# Side-chain swaps in a nanobody against a YbaB/EbfC family protein

The target is a YbaB/EbfC DNA-binding family protein from Pilimelia.

Target sequence: MRSSGGRDADRALAARVDGTYARFQRIREGAEALRRELSSLRVSVSSPDACVRATVDARGRLVDLHLDGSRCVGIDPAILARLITATVGEAAAQATAQVRSHVAAQLPESPAAPDLLADGDASGLLGRYAPGGPHSAGGRP

Starting nanobody, numbered sequentially along the chain: QVQLQESGGGLVQAGGSLRLSCAASGSIGSILRWTWYRQAPGKQREWVATMFFTGTTVYASSVEGRFTLSRDNAKNTVYLQMNSLKPEDTAVYYCNLETQRGDYWGQGTQVTVSS

In silico complex, binder last:
């Protein structure tokens, strides 16, 4: 009595579950790869005269600042301060652009990818999927 | 390809003013910075002013307070307003546009300041 029709319906349901699980696993793997790439991301920008070089991380935090002594000679300190500030801001803007590019490459199938970039930086991504984030076991921010 | 067209150069008396324009055309993409350089005969090319992606402007000490950058994003154009011109400002002025796709230069425009 339980004919081939019932077994066909069970197989169809199992195939849909397997397909959904496979899509979820690809999204999770992409998110993990993205986290690894962003944790090591460094963006460096030099000022126009190469006097200043600023390096930021994926969050736009300044991680290195280099002043070339020979190229900075004679620069008014107020001008140098503005040049440093502008160079750091430029590096942060480029880092944001690179984060968006990495998200697009690793999570193209994810409906959540646009939401992960809603604030325009990596802060949500690093907190959301990092160890101890709201999506990890036992963790909290 | 991106092409840059400078304009606005010419001959002016000391103390006068000129406004240089640099217009970009073609597949420009994301603009990172606009920079003006100048080169007088027999001298090295000198940085004059830069507008960063954020709109922040920085100037060389020799022109600070006299020159002002501005832009028109709808026209992909940057302007250099040069006031209180001096004979030592005489040079060929070059526009540089840095984008994520590449680095582009104009042909230059002559500025001559007579005493």
């Amino acid at each position: 009595m339980r004919s081939s029709g019932g077994r066909d319906a069970d197989r169809a349901l199992a195939a849909r579950v397997d397909g959904t699980y496979a899509r979820f696993q690809r999204i999770r793997e992409g998110a993990e790869a993205l986290r690894r790439e962003l944790s090591s991301l460094r963006v460096s920008v030099s000022s126009p005269d190469a006097c200043v070089r600023a390096t930021v991380d994926a969050r736009g935090r300044l991680v290195d600042l280099h002043l070339d002594g020979s190229r900075c000679v004679g620069i008014d300190p107020a001008i140098l301060a503005r040049l440093i500030t502008a160079t750091v801001g430029e590096a942060a803007a480029q880092a944001t652009a690179q984060v968006r590019s990495h998200v697009a490459a690793q999570l193209p199938e994810s409906p959540a990818a646009p939401d992960l970039l809603a604030d325009g930086d990596a802060s949500g991504l690093l907190g959301r999927y990092a160890p101890g984030g709201p999506h990890s076991a036992g963790g909290r921010p | 390809q991106v092409q840059l067209q400078e304009s606005g150069g010419g001959l002016v008396q000391a103390g006068g003013s000129l406004r240089l324009s640099c217009a970009a055309s073609g597949s420009i993409g994301s603009i990172l910075r606009w920079t003006w350089y100048r080169q007088a005969p027999g001298k090295q090319r000198e940085w004059v002013a830069t507008m960063f992606f954020t709109g922040t402007t920085v100037y060389a000490s020799s022109v600070e307070g006299r020159f002002t950058l501005s832009r028109d994003n709808a026209k992909n154009t940057v302007y250099l307003q040069m006031n209180s011109l001096k004979p030592e400002d005489t040079a060929v002025y070059y526009c540089n546009l840095e984008t994520q796709r590449g680095d582009y230069w104009g042909q230059g425009t002559q500025v001559t300041v007579s005493s």

All structures and binding effects described here are computed predictions, not measurements.

## CDR1 and CDR2 at target Gln94 and Pro48

Round 1 examines L32R, and predicted binding improves over the starting design. The binder's Leu32, in CDR1, only grazes Glu90 and Gln94 on a helical face of the target, whereas Arg32 lies against Gln94. A long side chain with a charged tip plausibly suits this polar patch better than leucine does.

Elsewhere, binder Arg33 gains a salt bridge to Glu90, binder Tyr37 hydrogen-bonds to the backbone of target Pro48, and binder Trp47 meets target Leu83. Binder Thr56 loses contact with target Ala86. The L32R design becomes the reference, the running best on which the next swap is made and against which it is judged.

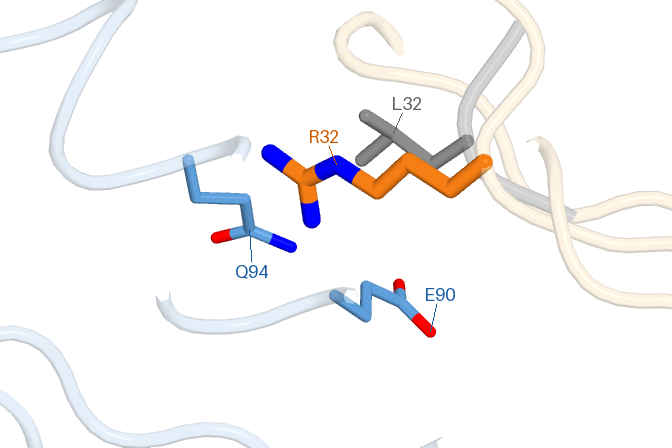
L32R beside target Glu90 and Gln94, with the old side chain in gray, the new one in orange and target residues in blue. The close-ups each come from a single predicted structure, whose polar contacts are dashed; the text counts only contacts that most of the models share.

Under T50V in round 2, predicted affinity for the target goes up. Threonine and valine at this CDR2 position both rest on Pro48, in a target loop. They are nearly the same shape, but valine has a methyl in place of the hydroxyl, probably a better match for the nonpolar proline ring. Binder Thr35 also gains contact with Pro48, and binder Phe52 with target Thr87, while the new salt bridge from Arg33 and the hydrogen bond from Tyr37 disappear. T50V joins the reference.

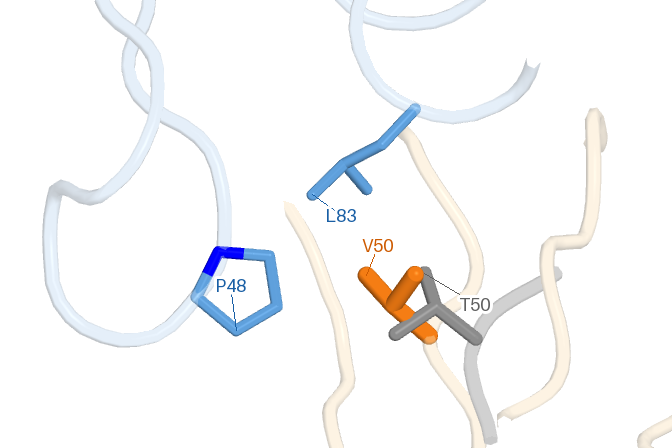
T50V with target Pro48 and Leu83.

## CDR2 around target Ala86

In round 3 the binder is modified through T56I, and its computed affinity holds about steady. Thr56 of CDR2 touches target Ala86 in the current reference, and isoleucine does the same. Binder Phe52 picks up target Val45, and binder Thr54 hydrogen-bonds to target Glu90, but these additions bring no clear predicted benefit. The reference keeps threonine.

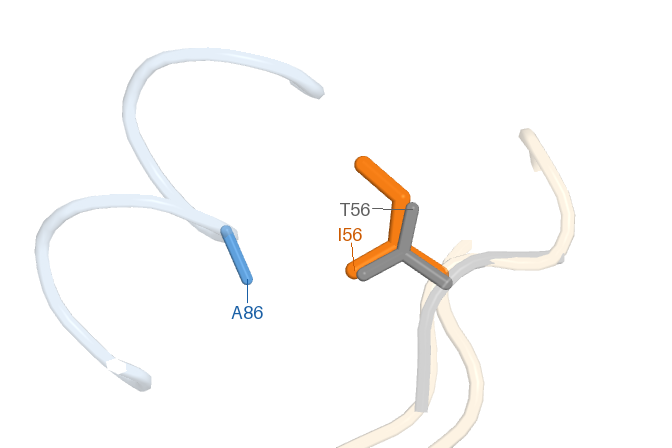
T56I beside target Ala86.

Round 4 brings F52M. Predicted affinity for the target: worsened. The ring of binder Phe52, in CDR2, spreads across Leu83, Ala86, Thr87 and Glu90 on the target's helical face, and methionine retains only Ala86. A slim, flexible chain apparently cannot cover the surface that a flat ring does. Phe52 stays.

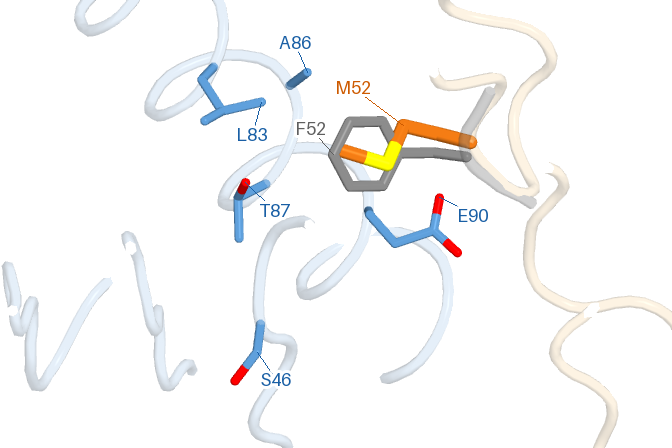
F52M with target Ser46, Leu83, Ala86, Thr87 and Glu90.

In silico, round 5's F52L should lower affinity for the target sharply. Where phenylalanine spans the helical face, the leucine variant yields no reliable placement on the target, so its contacts cannot be read. Taken with methionine, this suggests that hydrophobicity alone is not enough and that the ring's size and shape matter. The swap is discarded.

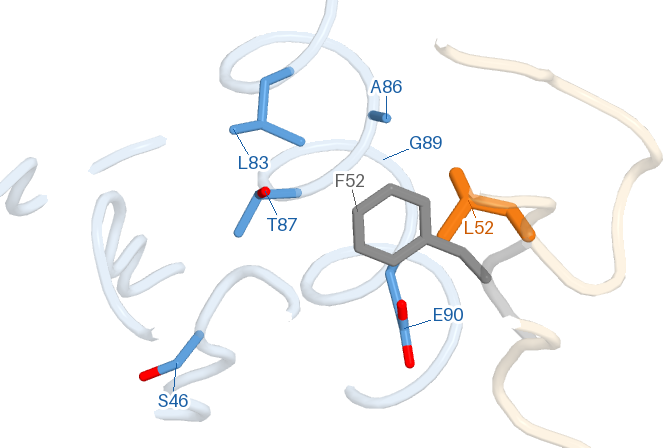
F52L with target Leu83, Ala86, Thr87 and Glu90 among the residues drawn.

T56S, in round 6, is worth a look because it improves predicted binding. Serine lacks the methyl of binder Thr56 and only brushes target Ala86, against which threonine sat. The contacts do not explain the gain, although the isoleucine and serine results together suggest that close packing here is dispensable. Ser56 is carried forward.

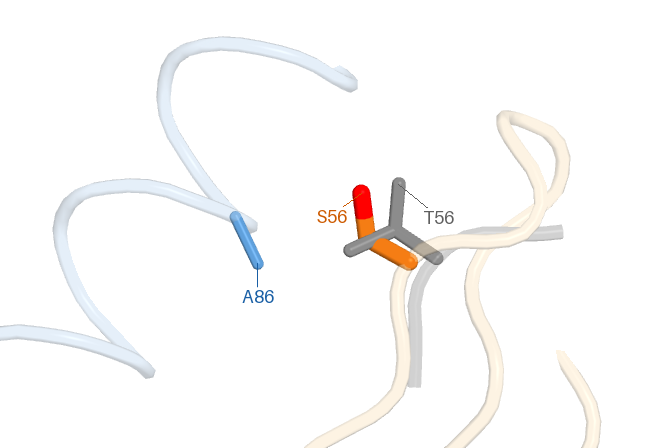
T56S beside target Ala86.

## The target's Pro48 loop and helical face

Round 7 examines T35I, and predicted binding worsens. Isoleucine at this CDR1 position rests on target Pro48 just as threonine does, but its neighbours fare differently. Binder Trp47 leaves Pro48 to touch and hydrogen-bond with target Asp49, and binder Tyr37 loses the hydrogen bond it has to Asp49 in the reference. On the helical face, binder Phe52 loses Thr87 while binder Phe53 gains Ala93. The extra bulk may disturb the fit around the loop, and Thr35 is retained.

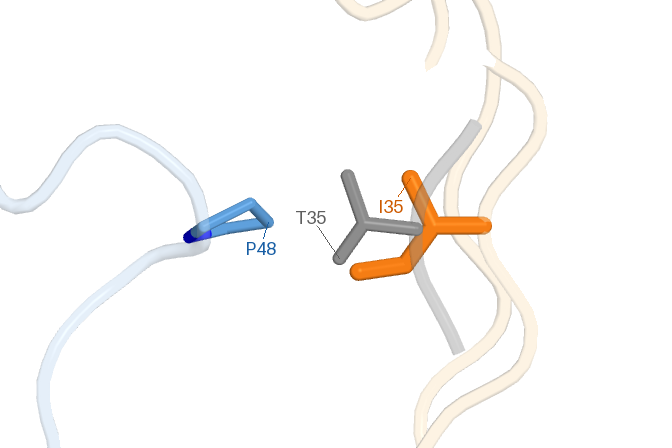
T35I beside target Pro48.

Under F52R in round 8, predicted affinity goes down steeply. The variant has no dependable modelled complex to compare with the broad contact made by binder Phe52. Target Glu90 might seem a natural partner for arginine, but the ring also covers Leu83 and Ala86, where a charge is likely to be unwelcome. The reference is unchanged.

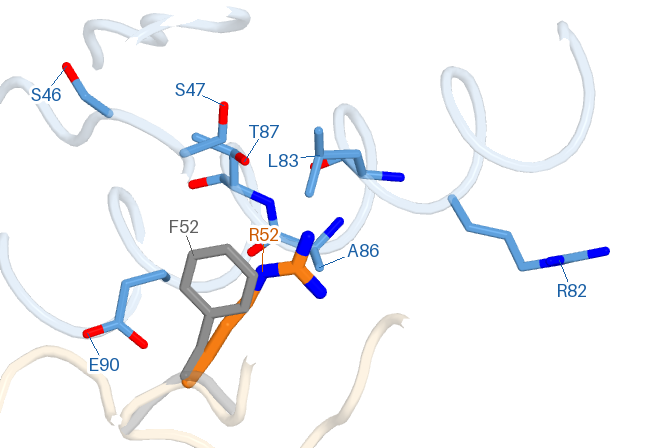
F52R laid onto the reference pose, with target Arg82, Leu83, Ala86, Thr87 and Glu90 among the residues drawn.

In round 9 the binder is modified through V58K, and its computed affinity falls a long way. Binder Val58, in CDR2, nestles against target Arg82 and Leu83, while the lysine variant cannot be placed with confidence. Lysine would bring a positive charge close to Arg82 and remove a compact nonpolar partner for Leu83, and either could contribute. Valine stays.

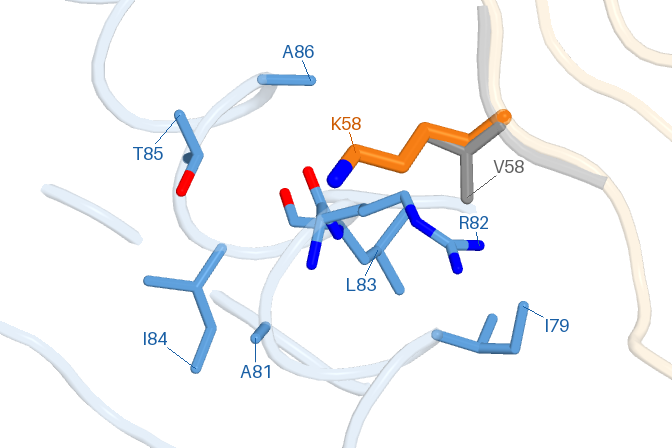
V58K laid onto the reference pose, with target Ile79, Arg82, Leu83 and Ala86 among the residues drawn.

Round 10 brings F52K. Predicted affinity for the target: greatly worsened. As with leucine and arginine, no trustworthy binding arrangement emerges once Phe52's cover of target Leu83 through Glu90 is removed. Charged and uncharged replacements have both fared poorly, so the likeliest common cause is loss of the aromatic ring. The swap is not kept.

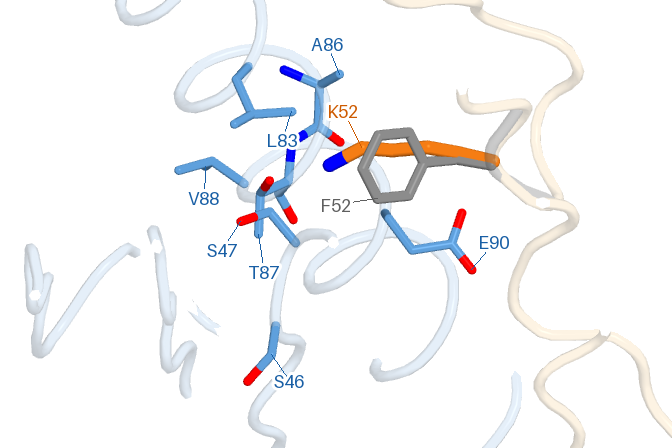
F52K laid onto the reference pose, with target Leu83, Ala86, Thr87 and Glu90 among the residues drawn.

In silico, round 11's R33Y should raise affinity for the target. Binder Arg33, in CDR1, hydrogen-bonds to the backbone of target Ser46, a strand residue leading into the loop. Tyrosine keeps that bond, adds another to the backbone of Ser47, and lies along Ser46, Ser47 and Pro48. Its advantage is probably that it combines a hydrogen-bonding hydroxyl with a ring that can cover this stretch. Binder Arg32 also gains a hydrogen bond to target Gln94, while binder Trp47 gives up Leu83. Tyr33 enters the reference.

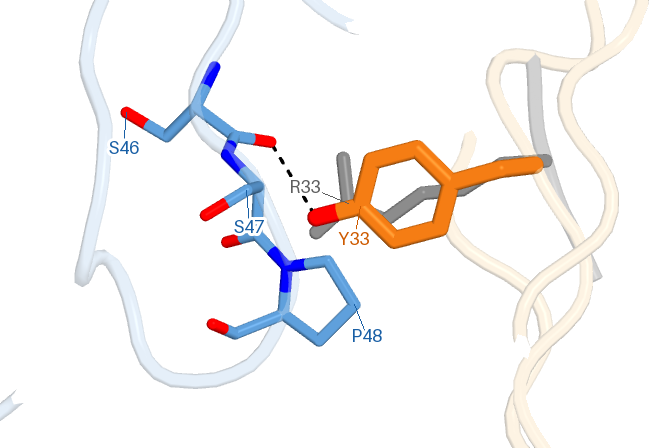
R33Y with target Ser46, Ser47 and Pro48.

T35W, in round 12, is worth a look because it severely impairs predicted binding. Binder Thr35 fits against target Pro48, but with tryptophan the position of the binder becomes uncertain. Binder Tyr33, Trp47 and Val50 already surround that proline, so there may be little room left. Crowding would also fit the milder setback with isoleucine. Threonine remains.

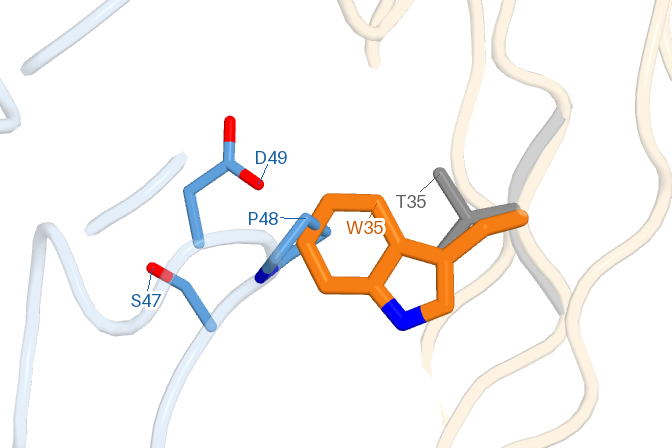
T35W laid onto the reference pose, with target Ser47, Pro48 and Asp49.

## CDR2 from target Glu90 to Ile79

Round 13 examines F53S, and predicted binding improves. In the reference, binder Phe53 of CDR2 engages target Glu90 through a backbone hydrogen bond, and its ring makes no notable contact. Serine preserves that bond and adds one from its side chain, so a small hydroxyl donor seems the more useful neighbour for the acidic residue. Binder Arg32 now lies against Glu90 too, while binder Thr54 loses its backbone hydrogen bond and packing there. The swap is adopted.

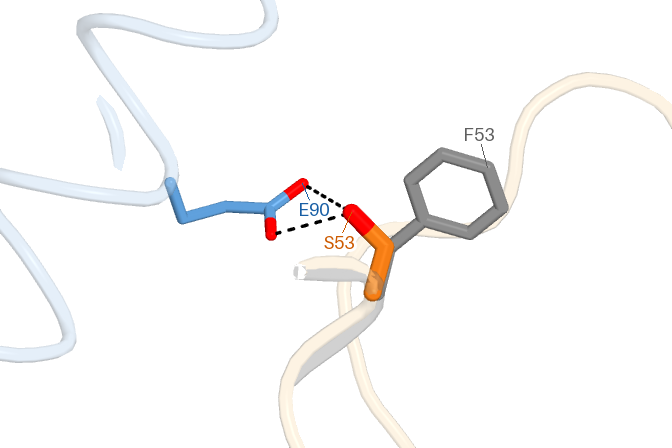
F53S beside target Glu90.

Under Y59S in round 14, predicted affinity holds roughly steady. Both tyrosine and serine at this CDR2 position make only glancing contact with target Ile79. The side chain appears peripheral to the interface, which would explain why removing a whole ring matters so little. The reference keeps Tyr59.

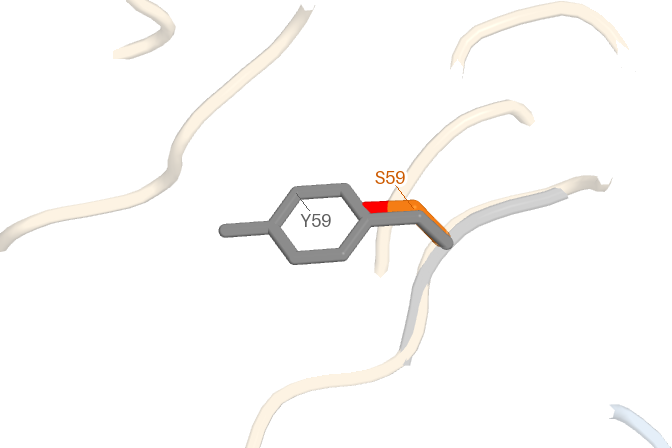
Y59S, with no target residue close enough to be drawn.

In round 15 the binder is modified through V58H, and its computed affinity falls sharply. Histidine touches target Ala86 instead of valine's partners, Arg82 and Leu83, and the binder shifts on the target. Binder Tyr33 loses both its hydrogen bond and its packing with Ser46, and binder Arg32 comes away from Glu90. New contacts from binder Trp47 to Leu83, Phe52 to Val45 and Thr54 to Glu90 do not compensate. Like lysine, histidine is larger and more polar than valine, which suggests that this site prefers a compact nonpolar group. The swap is dropped.

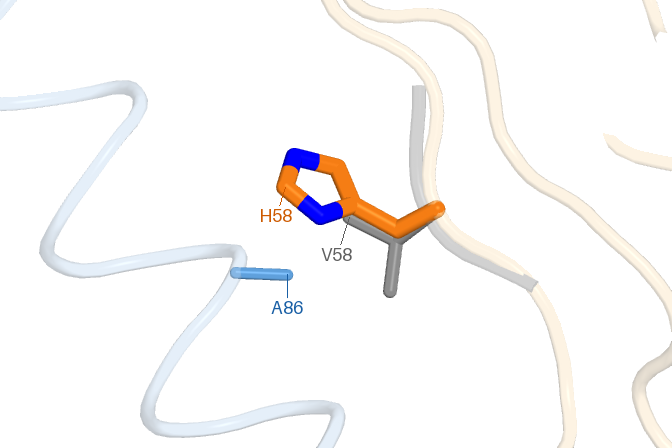
V58H beside target Ala86, with the reference binder laid onto the variant's pose.

## The assembled interface

The best design overall is the reference from round 13, carrying L32R/R33Y/T50V/F53S/T56S. It is predicted to bind far better than the starting nanobody, and its interface is modelled with confidence.

Final sequence: QVQLQESGGGLVQAGGSLRLSCAASGSIGSIRYWTWYRQAPGKQREWVAVMFSTGSTVYASSVEGRFTLSRDNAKNTVYLQMNSLKPEDTAVYYCNLETQRGDYWGQGTQVTVSS

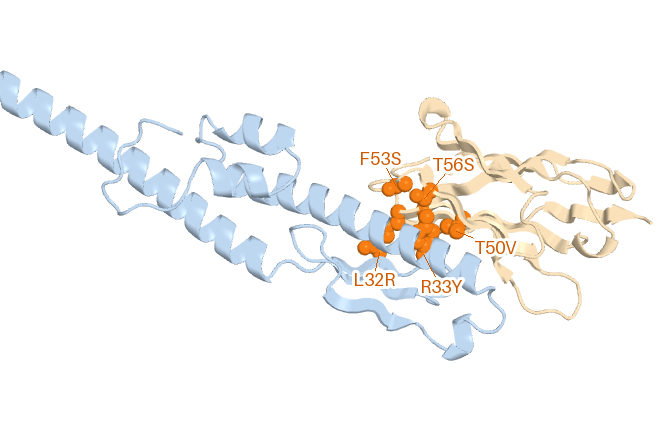
The whole final complex, with the target in pale blue, the binder in pale orange and the side chains that differ from the start as orange spheres.

The predictions favor a binder that holds both the target's Ser46 to Asp49 stretch and its helical face. Around Pro48, they favor a hydrogen-bonding aromatic at binder position 33, a small threonine at 35 and a nonpolar valine at 50. Framework residues, none of them swapped, complete this grip: Trp47 rests on Pro48, Tyr37 hydrogen-bonds to Asp49, and Arg45 forms a salt bridge with Asp49.

On the helical face, the predictions favor phenylalanine at binder position 52, across target Leu83, Ala86, Thr87 and Glu90, and a compact valine at 58, against Arg82 and Leu83. Binder Glu64 pairs with Arg82. Toward the polar end, they favor a small hydrogen-bond donor at 53 for Glu90 and a long, charged arginine at 32 for Glu90 and Gln94, with Gln100 of the binder's CDR3 also touching Gln94. Serine is preferred at 56, and position 59 accepts either tyrosine or serine.

The changes to avoid, according to the predictions, are replacing the ring at 52 with an aliphatic or positively charged chain, adding bulk at 35, and placing a larger polar or basic residue at 58.